Biochemist: What is the target, and where does the binder sit?

Structural biologist: It is a hemerythrin domain-containing protein from a Candidatus Sericytochromatia bacterium. The site is mostly helical, with an adjoining loop. All structures and outcomes here are computed, with a model's assessment of the interface standing in for measurement.

Biochemist: These are the sequences.

Target: MMATDLLKKQHRKAEELFKKLEKGGRMTAGTLDDLATDLIAHMAIENEIFYPAVRSVQPDLIAEAIEEHAVAEFELKRLIATNPKDKAFAPRLKVLQELIEHHVEEEERDLFPKIEKALGGARSTELVAAMQQRFKEIKADDTLSLLFKGAKSADERSRAADLATAT

Starting minibinder, 82 residues: NKEEIEEELDKVKKEVEKMSKEDLKKRLKETSKEFAKLDKEYMKLLRASKKDIKKLRELIQIMDFLFDIKAYIKKLLKKLSQ

In silico complex, binder last:
Amino acid sequence: MMATDLLKKQHRKAEELFKKLEKGGRMTAGTLDDLATDLIAHMAIENEIFYPAVRSVQPDLIAEAIEEHAVAEFELKRLIATNPKDKAFAPRLKVLQELIEHHVEEEERDLFPKIEKALGGARSTELVAAMQQRFKEIKADDTLSLLFKGAKSADERSRAADLATAT
Amino acid sequence: NKEEIEEELDKVKKEVEKMSKEDLKKRLKETSKEFAKLDKEYMKLLRASKKDIKKLRELIQIMDFLFDIKAYIKKLLKKLSQ
């Protein structure tokens, strides 16, 4: 399996979770947590392992992708802090979805094909192993802590809007 | 840079730790008002047909700082209400 195949799988999973959030329903909080943890881990393995390993192939595209990650991470932070029943939730979710879709499209159209041509089989196997292990480590820990610096608990990070209304 | 932002965040956290419940509420209101002003510009940039990532990143740096301060103040207020 190519390192780009692993990332594409994660992209498809994120798309499925966005579809579930668009429909709404009683499992919205759980689906949002799944999306948040998957996106945080996905962006982390790209920033920490994948992009550094392949930066020379397309340094300008990778620099842009890192900046897009930072914008998406902030919007994710805003979304998690929004009560799902707040009228601001739907537009914030839409913005995050559009940011991620744009990023995914650029990666799969413009970046990944060039990396696939340049990346040897042995190197790709090494990257996949490192990326899979790191992804698992991030998801086994308190993943949301990577996104929030000031909050104590997952409840506070996930329900920051509720905390604001309690004061 | 990242280290300077973290240092400034710690400095402000230490400052608000010394505040009374009433001063914390006032600071939270002021910080939330400033954040709301920036949020309007943030949403305008996000809704533009061509997104200016550089301007978005500059704005996010300020808003993220304010977000973390607001979260910390809310944490302190919750603790004082127990």

How do they meet?

Structural biologist: The binder's second and third helices cover target V71 and F74, with salt bridges to target E67, K77 and R78. This design is our baseline until another outranks it.

Biochemist: What happens with K51→V/D64→E in the binder?

Structural biologist: The design ranks far worse. In the baseline, loop residue K51 rests on target L99, while D64 in helix 3 touches target F74 and pairs with K77. Valine shortens one side chain and glutamate lengthens the other, but the model cannot place this binder reliably, so the cause is unresolved.

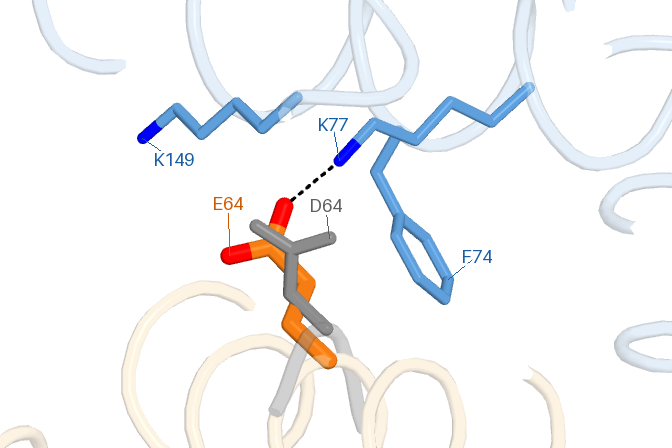
D64→E near target F74, K77 and K149, with the old side chain gray, the new one orange and target residues blue. In every panel, a dashed line is a polar contact in that particular model; some don't hold up in repeat predictions, and the text doesn't count them.

Biochemist: And L56→Y/I60→W, in helix 3?

Structural biologist: The predicted effect is strongly negative. Both original residues lie against target V71, and I60 also meets F74. Two bulky aromatics may overcrowd that surface, though no dependable arrangement emerges to confirm it.

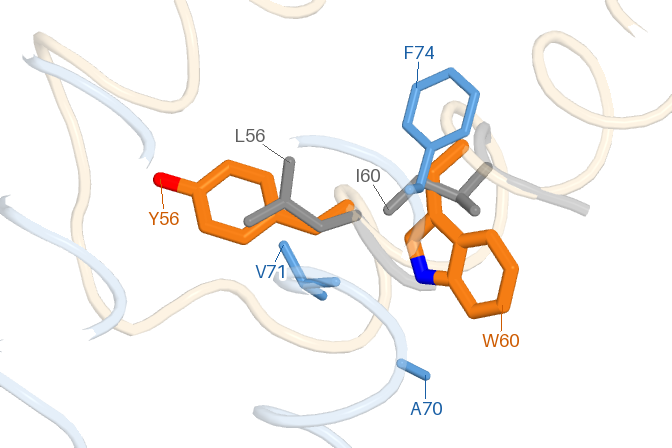
L56→Y/I60→W beside target A70, V71 and F74.

Biochemist: What about D68→Q, farther along that helix?

Structural biologist: It is predicted to diminish binding. D68 forms a salt bridge with target K77, whereas neutral glutamine finds no lasting partner. Binder F67 also loses touch with K77, so the charge pair may help seat its neighbor.

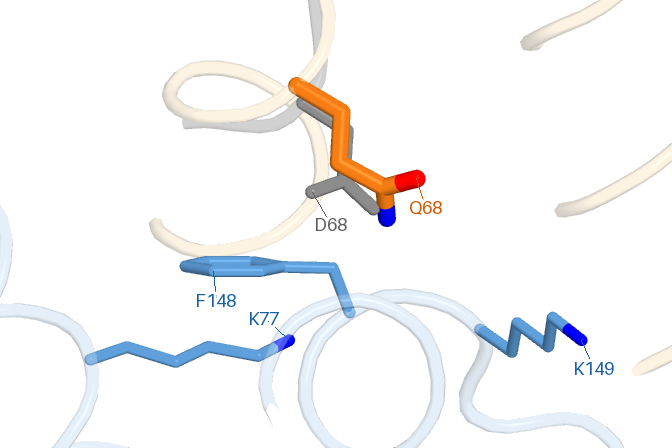
D68→Q with target K77, F148 and K149.

Biochemist: How does I60→F fare?

Structural biologist: It is far inferior by the score. Isoleucine's contacts with target V71 and F74 give way to an uncertain binding mode. Phenylalanine is hydrophobic too, so I suspect size or shape, which could also account for the earlier design containing W60.

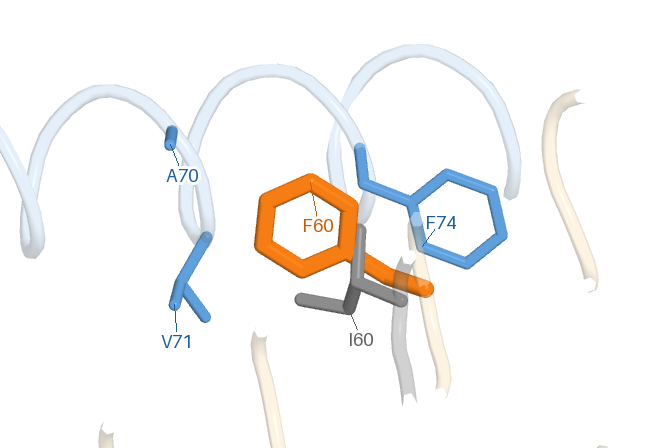
I60→F next to target A70, V71 and F74.

Biochemist: Suppose we take Y42→R/K74→V.

Structural biologist: That ranks much worse. Y42, in helix 2, lies against target F74 and R78 and hydrogen-bonds to E75, while binder K74, in helix 3, has no regular partner. Arginine removes the ring and could bring positive charge near R78, but with two replacements and no reliable complex, that is conjecture.

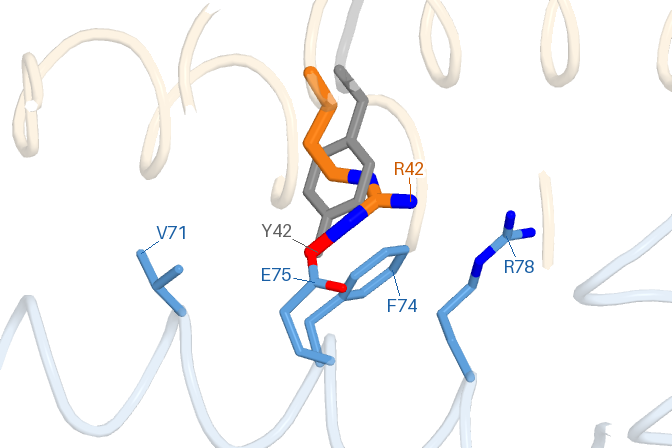
Y42→R among target V71, F74, E75 and R78.

Biochemist: What does D64→A do?

Structural biologist: The predicted effect is about neutral, so the baseline stays. Alanine gives up the salt bridge to target K77 but still touches F74. Meanwhile binder L9 reaches target G150, and binder K13 touches A151 and hydrogen-bonds to the G150 backbone. This bridge seems dispensable, perhaps because those contacts compensate.

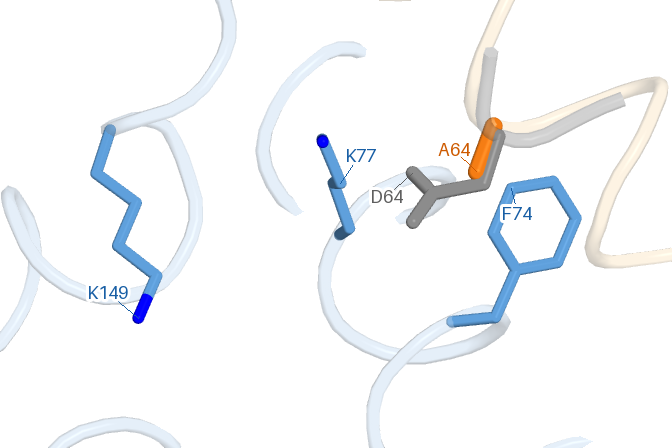
D64→A near target F74, K77 and K149.

Biochemist: And R57→S/K75→L, both in helix 3?

Structural biologist: The pair is predicted to boost binding and becomes the baseline. R57 touches target A70 and forms a salt bridge with E67; serine hydrogen-bonds to E67 instead. Binder I53 gains target E68 and binder I60 gains A70, so the smaller residue may let the helix settle. Position 75 has no persistent contact before or after, but leucine could stabilize the helix, so neither replacement gets sole credit.

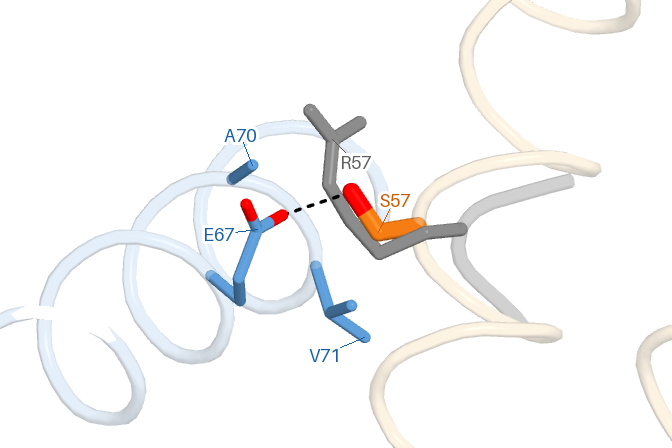
R57→S with target E67, A70 and V71.

Biochemist: What follows from F67→Y on that background?

Structural biologist: It ranks far worse. F67, in helix 3, nestles against target K77, A81 and F148, but tyrosine holds no stable contact. The binder shifts, separating its F35 from target F74 and its D68 from K77 and K149. The added hydroxyl probably suits this largely nonpolar niche poorly.

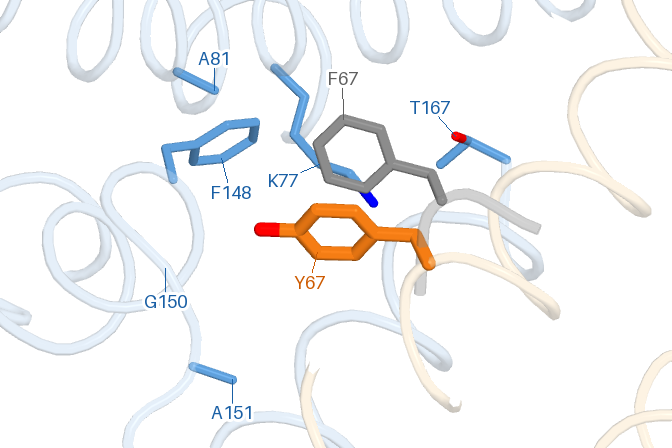
F67→Y with target residues including K77, A81 and F148.

Biochemist: How about E6→D, in helix 1?

Structural biologist: The score is essentially unchanged, and so is the baseline. Glutamate only grazes target K149, while aspartate forms a salt bridge with it. Binder K2 also comes near K149, and repulsion between the lysines may cancel the gain.

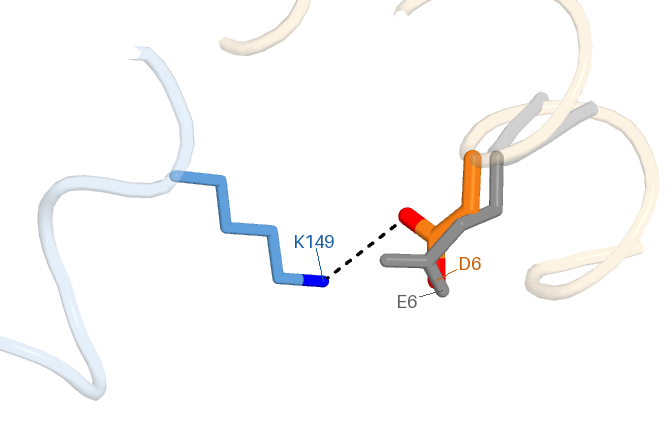
E6→D beside target K149.

Biochemist: And D39→Y, in helix 2?

Structural biologist: It is predicted to diminish binding sharply. Tyrosine leans on target R78 but cannot reproduce aspartate's salt bridge. Binder Y42, L46 and I60 also lose contact with target R78, V95 and A70, respectively. The small acid seems to keep the helices in register.

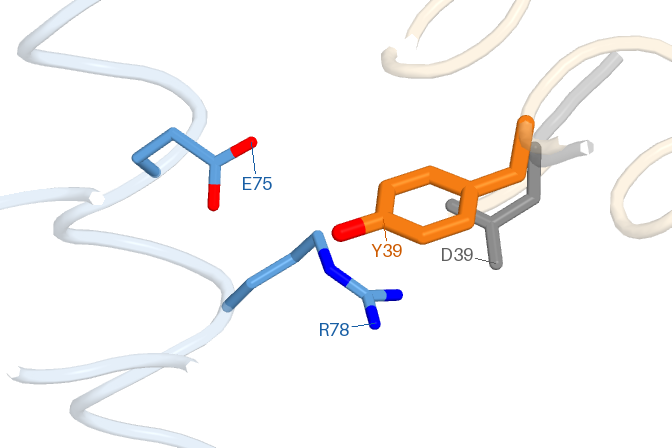
D39→Y near target E75 and R78.

Biochemist: What comes of D64→G/F67→Y?

Structural biologist: The design is far inferior by the score. The binder moves, and both positions leave the target's F74 and K77 region. G64 brushes target R159, while Y67 meets R159, D162 and L163, hydrogen-bonding to D162. Binder F35 abandons target F74, and binder D68 loses its salt bridge. Y67 alone already ranks far worse, so we cannot assume helix-weakening glycine is responsible.

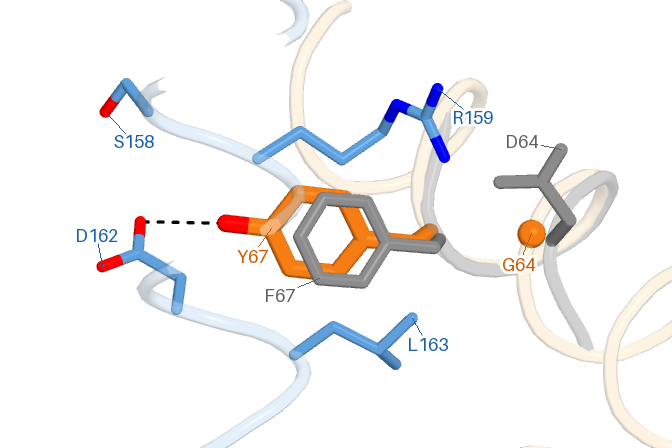
D64→G/F67→Y near target R159, D162 and L163, with the old binder laid onto the new pose.

Biochemist: Where does D68→V/Y72→K rank?

Structural biologist: Far worse than the baseline. D68 pairs with target K77 and touches K149, and Y72, a turn along helix 3, covers G150. Neither new residue keeps a partner. The binder repositions, with its D10 and K13 forming salt bridges to target K152 and E156. Losing the acid fits the D68→Q result, though K72 may contribute.

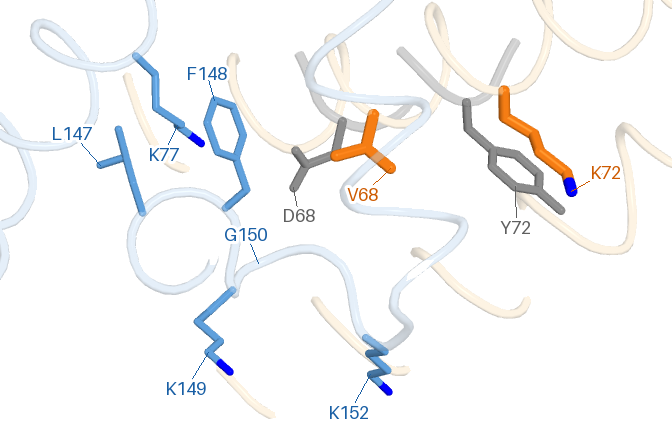
D68→V/Y72→K with target residues including K77, K149 and G150.

Biochemist: What about L46→W, in helix 2?

Structural biologist: Its predicted effect is negative. Leucine and tryptophan both touch target V95 and L99, so the contacts don't explain the drop. The larger ring may fit awkwardly.

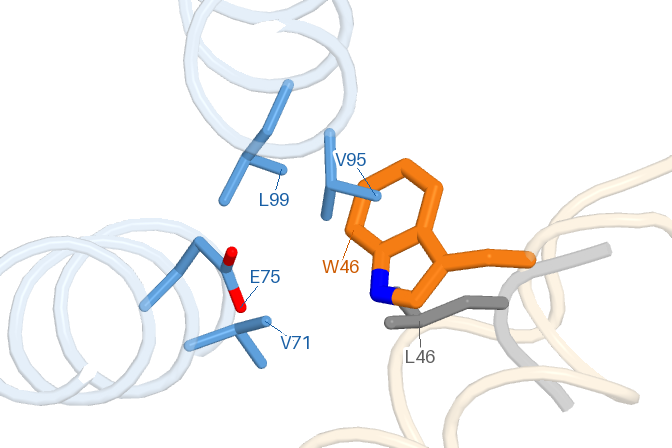
L46→W with target residues including V95 and L99.

Biochemist: And K70→W/Y72→S, in helix 3?

Structural biologist: This ranks much worse. K70 has no consistent partner, whereas tryptophan lies across target R159, A160, D162 and L163 in a shifted complex. Serine loses tyrosine's contact with target G150. The new ring may favor a competing placement, or losing Y72 may loosen the original one.

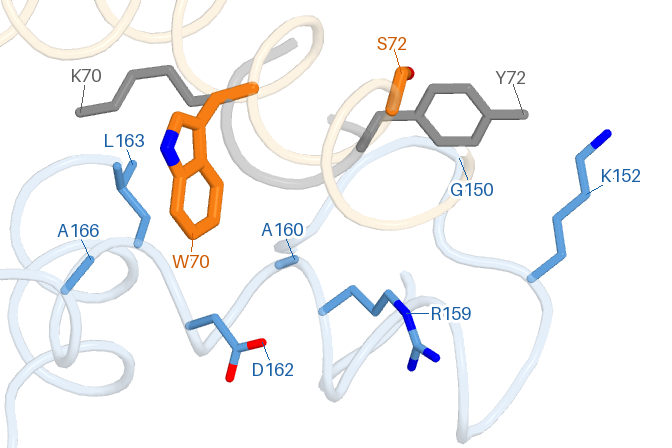
K70→W/Y72→S with target residues including G150, R159 and L163.

Biochemist: How does I60→V compare?

Structural biologist: It is far superior by the score and becomes the baseline. At this stage isoleucine touches target A70 and F74; valine, one carbon smaller, touches V71 and F74. Binder F67 gains target F74 and binder L9 gains K149. Binder Y42 trades packing on target F74 and R78 for E75, and binder L46 leaves L99. Given the aromatic results, I infer a tight spot where less bulk lets the binder seat better.

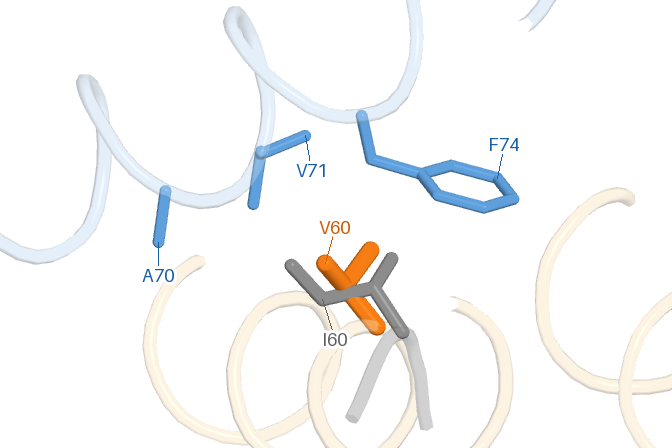
I60→V beside target A70, V71 and F74.

Biochemist: What does L46→A do from there?

Structural biologist: It ranks about level, and leucine stays. Alanine still touches target V95. Binder Y42 moves its packing from target E75 to F74, R78 and V95, perhaps compensating, while binder I53 and F67 lose target V71 and F74, respectively. Position 46 apparently needs little bulk.

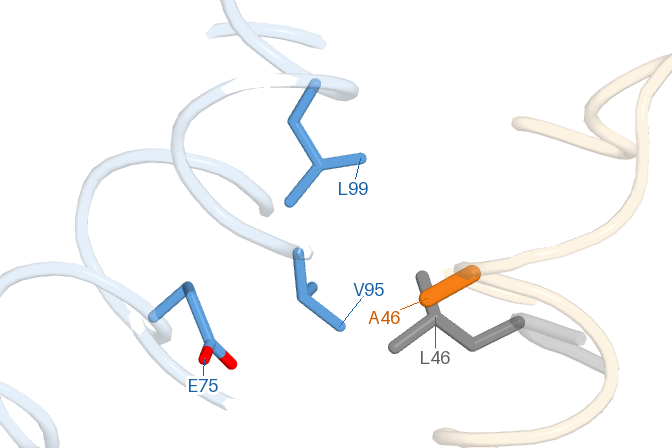
L46→A near target E75, V95 and L99.

Biochemist: And L56→W?

Structural biologist: It is predicted to diminish binding, so it is not kept. Leucine now just skims target V71, while tryptophan presses on V71 and L99. Binder Y42 shifts from target E75 toward F74 and R78, and binder F67 loses F74. Similar shifts accompany L46→A without a penalty, so the ring's bulk is a likelier cause.

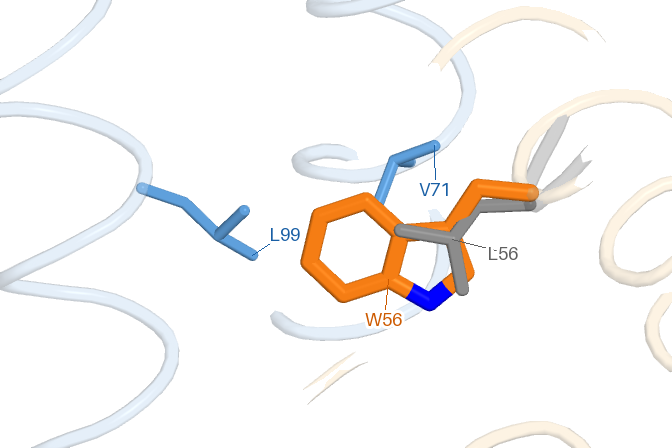
L56→W with target V71 and L99.

Biochemist: Which design is best overall?

Structural biologist: The one carrying R57→S/I60→V/K75→L ranks far better than the start and has a confidently predicted interface. In that complex, binder L75 does touch target E156.

Final sequence: NKEEIEEELDKVKKEVEKMSKEDLKKRLKETSKEFAKLDKEYMKLLRASKKDIKKLSELVQIMDFLFDIKAYIKLLLKKLSQ

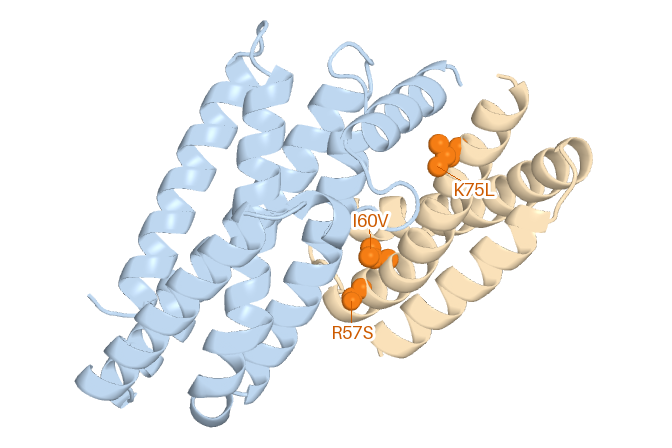
The final complex, with the target pale blue, the binder pale orange and side chains that differ from the start as orange spheres.

Biochemist: So what does this target want from a binder?

Structural biologist: The predictions favor a close hydrophobic fit around target V71 and F74, supplied by binder F35, Y42, I53, V60, M63 and F67. Position 60 does best with small, branched valine, and 67 with phenylalanine against target A81 and F148.

Around that core, they favor acids at binder 39 and 68, facing target R78 and K77. D68 and Y72 also meet the target's loop at K149 and G150, and Y42 hydrogen-bonds to target E75. Serine at 57, facing target E67, and leucine at 75 are supported only as a pair. Binder 46 and 64 tolerate alanine, and 6 takes either acid.

They disfavor aromatics at 39 and 60, tryptophan at 46 or 56, and a hydroxyl on the ring at 67. Added contacts are no guarantee of a better rank, especially when the binder shifts toward target R159 and L163 at the expense of its original contacts.